Client: A phenylalanine sits at the very end of my target sequence, a pectin lyase from Petromyces alliaceus, possibly just one domain. How does my 84-residue minibinder meet it?

Target: MTTIDVASNKTLVGLGFKGVIRGRGLRFVYGSSNVIIQDIHITDINPGYVWGGDAINMDGCDLIWIDHVKISLVGRQMTSMGCEFNGRVTISNTEFDGRTNHSATCDGHHYWTILGLGENDKVSFFNNWIHHTSGRSPDLGSVSTWHIFNNYWSNNTGHAFSVTPSLLF

Starting binder: NNHNGKMYKLKLQPMRRDGRPAYLMRLFEGPAGQDVDDNVPPVIKQEFSILEDAVRAARAIMRKYGVAERRIAGFIAAVRRAAQ

Backbone model:
């Protein structure tokens, strides 16, 4: 399954139970900007494979708002910000549901939750629910600025919050 | 990310060792992709007792792999903030 590259100046809004994306993640690359994603459930992205893919990948984007999204059953990162510069990102009212039969930590809890290694990212992360994860909730590389408030972590094992200066190249 | 089929993750972690400051540098190597596995042994692992020695070593590695100077500066600033 290939990812869906999201173009600039788009708003993607789910309509009730039909707002589900299965088997493919969203990717924001090559300067993609001014995008709103709301009311979407992203799921079933090769969850039995450690390199099975990411639900949301941001590598070279700006002005992205992820709002009222649910992510579940992902092979790798629920959200990743890696090698390339990202500008302003808001993630709000979003559920990171780590329940899985394919846990890398063998406890039914997904490990690869949120990777925040994007260079110079400016992220607002609030009103989110992170549960049944076993790591990286989030994993921050300290080359970016994150404003984190009003989030709820429940039923997690391992490390919920990790901040280690990191750079991908 | 196209780094000749390889991709790297460099971590530099301030910590405490026997009540004293310490700095753990780890370099991980993997196939090009969206992430590098850091649950495997790193290809370089070195601990320093002095921040500036750790910074010098990390800078040398990043320069060896052609990392742009602005990215190196940002990483080092992040390490210094974490060490405070």
């Amino acid at each position: 399954m290939t990812t869906i590259d999201v173009a600039s100046n788009k708003t993607l809004v789910g309509l009730g139970f039909k707002g589900v994306i299965r088997g493919r993640g969203l990717r924001f690359v090559y300067g993609s900007s001014n995008v709103i994603i709301q009311d979407i459930h992203i799921t079933d992205i090769n969850p039995g494979y450690v390199w099975g893919g990411d639900a949301i990948n941001m590598d070279g984007c700006d002005l992205i708002w992820i709002d009222h999204v649910k992510i579940s059953l992902v092979g790798r990162q629920m959200t990743s910000m890696g090698c390339e510069f990202n500008g302003r990102v808001t993630i709000s009212n979003t559920e990171f549901d780590g329940r899985t039969n394919h846990s890398a930590t063998c406890d039914g809890h997904h490990y690869w939750t949120i990777l925040g290694l994007g260079e110079n990212d400016k992220v607002s992360f609030f009103n989110n629910w992170i549960h049944h994860t076993s790591g990286r909730s989030p994993d921050l590389g300290s080359v970016s600025t994150w404003h984190i408030f009003n989030n709820y972590w429940s039923n997690n094992t391992g490390h919920a919050f990790s901040v280690t200066p990191s750079l991908l190249f | 990310n196209n780094h000749n089929g390889k991709m790297y993750k460099l971590k530099l972690q301030p910590m405490r060792r026997d009540g004293r400051p310490a700095y753990l540098m780890r370099l991980f190597e993997g196939p090009a992709g969206q992430d590098v596995d850091d649950n495997v042994p790193p290809v370089i692992k070195q601990e320093f007792s002095i921040l500036e020695d750790a910074v010098r070593a990390a800078r040398a590695i990043m320069r060896k792999y052609g990392v742009a100077e602005r990215r190196i500066a940002g990483f080092i600033a992040a390490v210094r903030r974490a060490a405070q």

Consultant: Every structure and binding effect here is predicted, and none is measured. That residue, target Phe169, ends a strand that pairs with the binder's first strand through backbone hydrogen bonds. The binder's helices pack alongside, while an acidic binder loop faces target Arg76 and Arg136. The best design so far is our baseline.

Client: Binder loop residue Asp37 only grazes target Trp51, Arg76 and Trp112. What happens to binding with p.Asp37Ile?

Consultant: Predicted binding is roughly unchanged. Isoleucine rests against target Trp51 and Arg76, apparently for no net benefit. Asp37 stays.

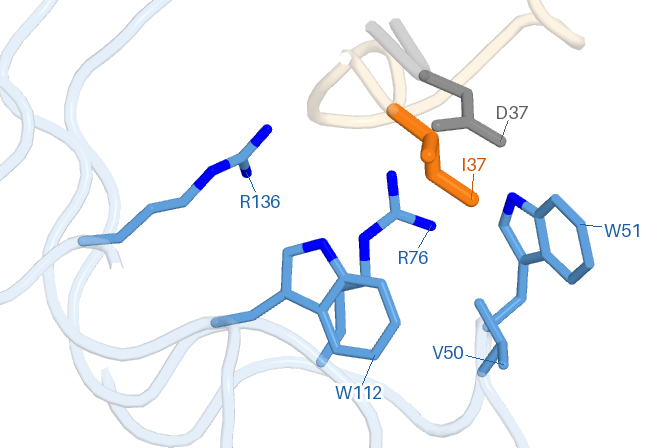
The p.Asp37Ile site, with the old side chain gray, the new one orange, and target residues including Trp51, Arg76 and Trp112 blue. Dashes in these pictures mark polar contacts in a single prediction; the text counts only contacts that most of the models share.

Client: Nearby, binder Asp35 forms salt bridges with target Arg76 and Arg136, hydrogen-bonds to Gln77 and touches Leu115. What is the expected outcome of p.Asp35Glu?

Consultant: Likely improved, and this mutant becomes the baseline. Glutamate keeps both bridges and the Leu115 contact, though not the hydrogen bond, while binder Gln34 shifts from target Asn57 to Trp51. The extra methylene may let the acid meet the arginines more comfortably.

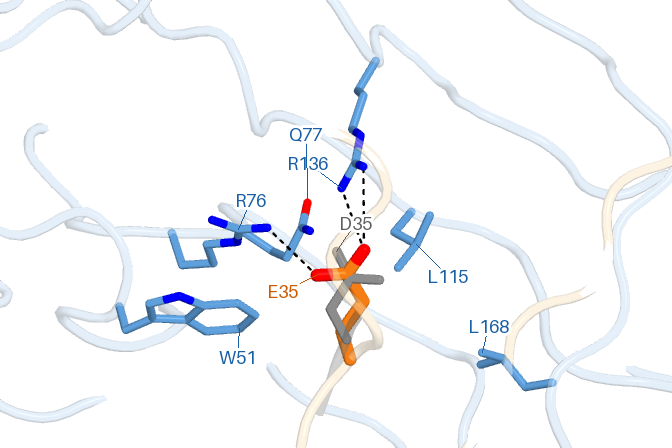
The p.Asp35Glu mutation beside target Arg76, Gln77, Leu115 and Arg136.

Client: Phe75, in the binder's second helix, lies against target Pro165, Ser166 and Leu167. Is p.Phe75Gln a favourable change?

Consultant: No, it is predicted to be strongly unfavourable, with no reliable bound arrangement. A flexible polar amide probably cannot replace the ring's broad cover of the target strand. Phe75 stays.

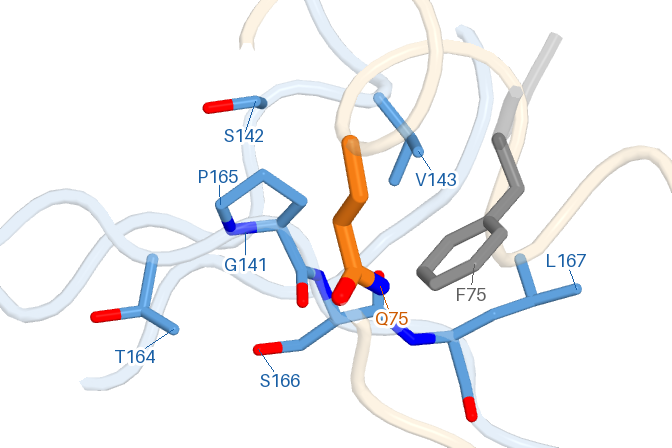
The p.Phe75Gln mutant laid onto the earlier design's pose, by target Pro165, Ser166 and Leu167.

Client: Further along that helix, Arg81 hydrogen-bonds to the backbone of target Ser142. Does the p.Arg81His mutant bind more tightly than the baseline?

Consultant: No, less tightly in the prediction, so Arg81 remains. Histidine finds no lasting target contact, plausibly because it is too short.

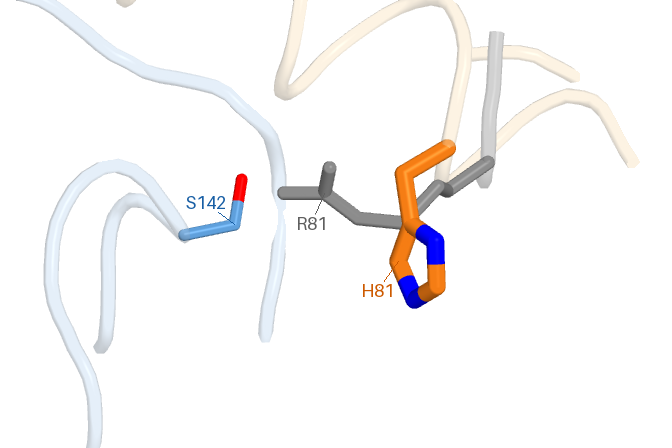
The p.Arg81His mutation near target Ser142.

Client: Lys11, on the binder's first strand, touches target Thr164. What happens with p.Lys11His?

Consultant: Predicted binding gets much weaker, and the binder's placement becomes uncertain. A ring may fit beside the paired strands less readily than a flexible chain, but the old contact hardly explains so large a loss. Lys11 stays.

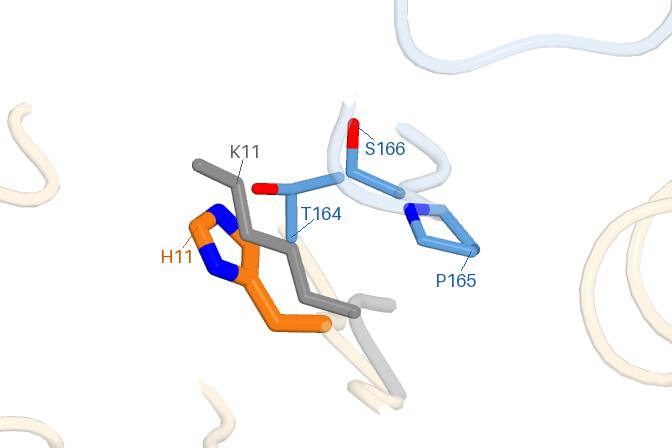
The p.Lys11His mutation with target Thr164, Pro165 and Ser166.

Client: Val67, in the loop between the binder's helices, leans on target Phe169. What should I expect from p.Val67Tyr?

Consultant: Binding is likely to be severely impaired, and no dependable complex emerges. Tyrosine may crowd a space that suits compact valine, which is retained.

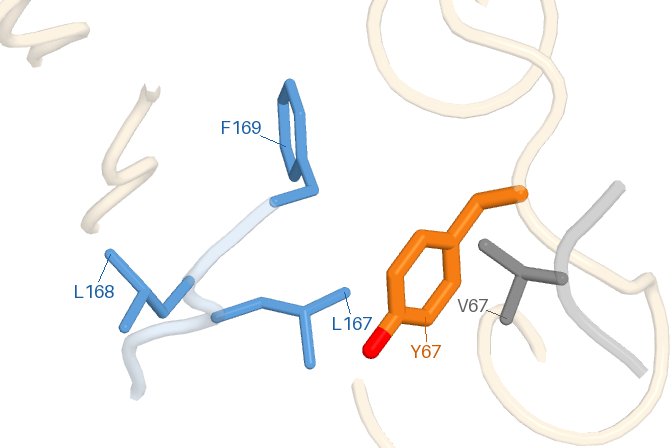
The p.Val67Tyr mutation with target Leu167, Leu168 and Phe169.

Client: Binder Tyr8 pairs backbones with target Phe169 and packs against it. Binder Arg71, in the second helix, forms a salt bridge with target Glu119 and hydrogen-bonds to the Leu168 backbone. Is p.Tyr8Ile with p.Arg71Lys favourable?

Consultant: No, the prediction is highly unfavourable, with no trustworthy pose, and neither is kept. Lysine preserves the charge but may not span both partners, and isoleucine gives up aromatic packing. Either or both could be responsible.

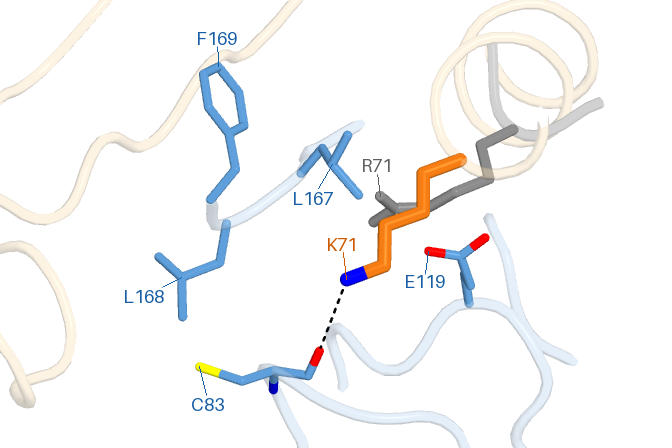
The p.Arg71Lys mutation near target Glu119 and Leu168.

Client: In the baseline, Arg70 on the binder's second helix just brushes target Phe85, Glu119 and Asn120. Does p.Arg70Tyr tighten binding?

Consultant: No, modelled binding is about as tight. Tyrosine merely skims target Phe85, suggesting that neither side chain contributes much. Arg70 stays.

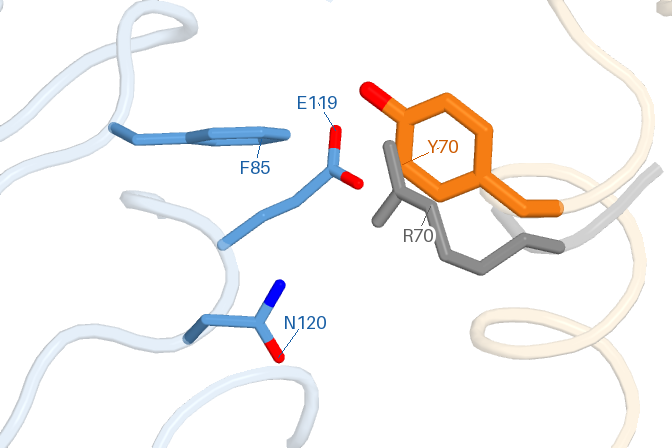
The p.Arg70Tyr mutation with target Phe85, Glu119 and Asn120.

Client: Binder strand residue Leu10 pairs backbones with target Leu167 and touches Phe169. What is expected of p.Leu10Ile?

Consultant: Likely comparable to the baseline, so Leu10 remains. Isoleucine keeps both interactions and adds packing against target Leu167, while binder Leu27 meets target Phe169. Either hydrophobic side chain seems adequate with the backbone pairing intact.

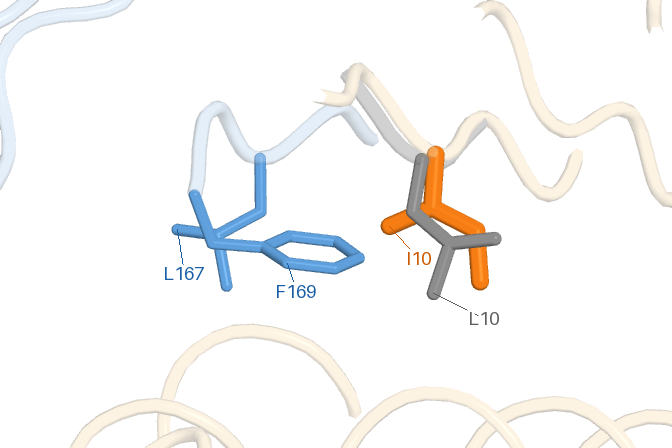
The p.Leu10Ile mutation beside target Leu167 and Phe169.

Client: Binder loop residue Gln34 rests on target Trp51, and binder Arg71 still holds target Glu119 and the Leu168 backbone. Is p.Gln34Met with p.Arg71Glu favourable?

Consultant: No, it is computed to be very unfavourable, without a credible docked arrangement. Both are dropped. Placing an acid beside target Glu119 probably causes repulsion, although the methionine's share cannot be separated out.

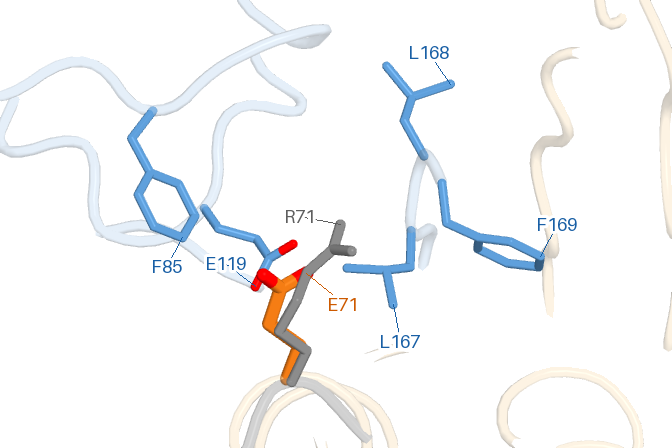
The p.Arg71Glu mutation, with the mutant laid onto the earlier design's pose, near target Phe85, Glu119 and Leu168.

Client: Binder Glu35 bridges target Arg76 and Arg136 and touches Leu115. Does the p.Glu35Val mutant bind more tightly?

Consultant: No, it is predicted to bind less tightly. Valine keeps the Leu115 contact but loses both salt bridges. New packing by binder Met7 on target Phe169 and binder Pro31 on target Trp51 apparently cannot make up for the charge. Glu35 stays.

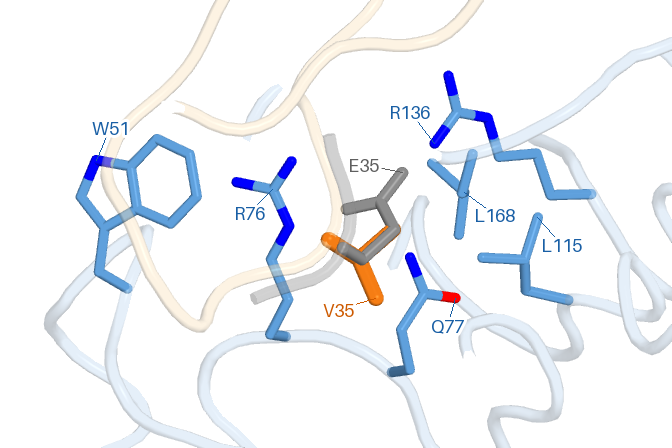
The p.Glu35Val mutation among target Arg76, Leu115 and Arg136.

Client: Asn39, in the same binder loop, contacts target Tyr111. What happens if we go with p.Asn39Trp?

Consultant: Predicted binding improves greatly, giving a new baseline. Tryptophan spreads across target Ala104, Thr105, Tyr111 and Trp112. Its large ring system probably buries a partly aromatic patch that asparagine leaves exposed.

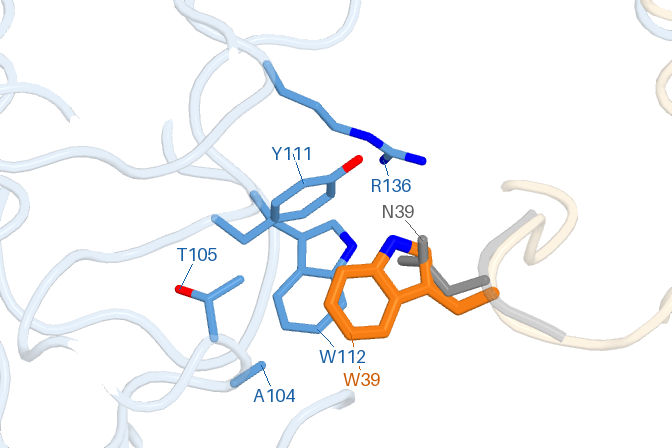
The p.Asn39Trp mutation with target Ala104, Thr105, Tyr111 and Trp112.

Client: With binder Trp39 on that patch and binder Tyr8 paired with target Phe169, what is the outlook for p.Tyr8Arg plus p.Trp39Asp?

Consultant: Likely impaired, so neither carries forward. Arg8 preserves the backbone bond and packing at target Phe169. Asp39 hydrogen-bonds to target Tyr111 and Trp112 and forms a salt bridge with Arg136, but packs only against Tyr111. Those polar links may be worth less than tryptophan's coverage, though Arg8 could also contribute to the loss.

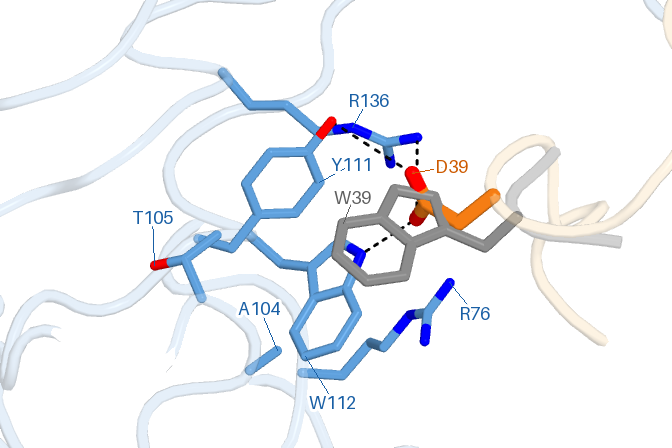
The p.Trp39Asp mutation near target Tyr111, Trp112 and Arg136.

Client: Binder Glu35 now hydrogen-bonds to target Gln77, besides contacting Arg76, Arg136 and Leu115. Is reverting with p.Glu35Asp favourable?

Consultant: No, the prediction is unfavourable, and Glu35 stays. Aspartate keeps those partners and adds target Trp51. Among other shifts, binder Asp37 loses a salt bridge to target Arg76, while binder Arg70 gains one to target Glu119. The shorter acid may make the loop adjust to reach the arginines, consistent with the earlier preference for glutamate.

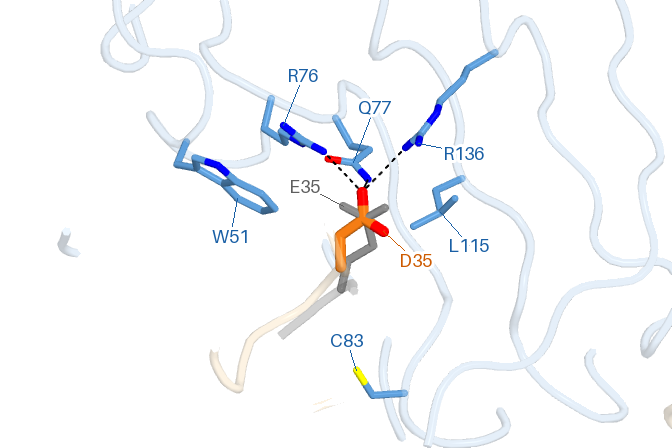
The p.Glu35Asp mutation among target Trp51, Arg76, Gln77 and Arg136.

Client: On the binder's first strand, Met7 touches target Cys83. Binder Lys9 lies against target Leu117 and Leu168, near the similarly charged Arg136. Does p.Met7Arg with p.Lys9Val tighten binding?

Consultant: Yes, predicted binding is tighter, and both join the baseline. Arg7 forms a salt bridge with target Glu84, hydrogen-bonds to the Cys83 backbone and packs against Cys83 and Leu168. Val9 keeps the Leu168 contact while removing a positive charge near target Arg136. Added attraction, relieved repulsion or both may outweigh losses elsewhere, including binder Arg81's bond to target Ser142.

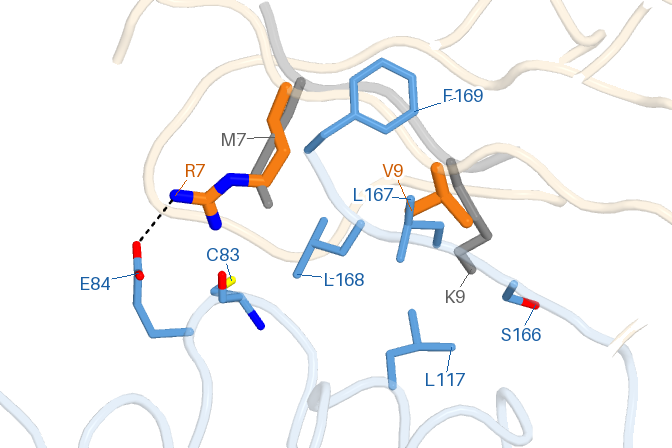
The p.Met7Arg and p.Lys9Val mutations with target Cys83, Glu84, Leu117 and Leu168.

Client: Which design is best overall?

Consultant: The one carrying p.Met7Arg, p.Lys9Val, p.Asp35Glu and p.Asn39Trp. It is predicted to bind far better than the starting design, with a confidently modelled interface.

Final binder: NNHNGKRYVLKLQPMRRDGRPAYLMRLFEGPAGQEVDDWVPPVIKQEFSILEDAVRAARAIMRKYGVAERRIAGFIAAVRRAAQ

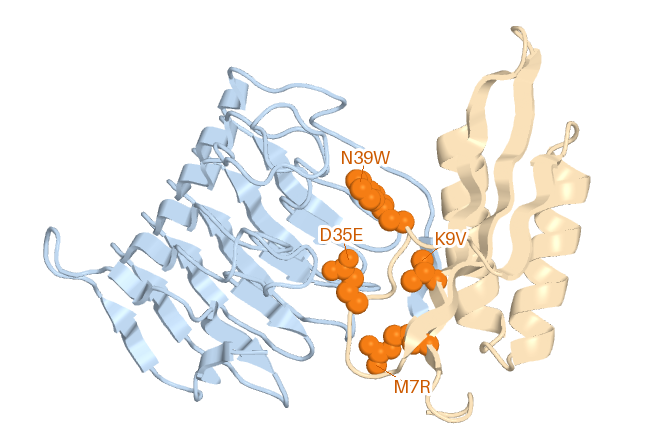
The whole final complex, with the target pale blue, the binder pale orange and side chains that differ from the start as orange spheres.

Client: What does this target want from a binder?

Consultant: The predictions favour backbone pairing from binder positions 8, 10 and 12 to the target's last strand, covered by aromatic Phe75 and compact Val67 from the binder. In the binder loop, they favour glutamate at 35 for target Arg76 and Arg136, and tryptophan at 39 for target Tyr111 and Trp112. They also prefer keeping binder Lys11 and Arg81, although the latter's hydrogen bond is absent from the final model.

Binder Arg7 with Val9, and Tyr8 and Arg71, are favoured too, on evidence from double mutants only. Binder positions 10, 37 and 70 tolerate the replacements tried. The predictions argue against a shorter or uncharged side chain at 35, a small polar one at 39, histidine at 11 or 81, a bulky ring at 67, a polar amide at 75 and, probably, an acid at 71 facing target Glu119.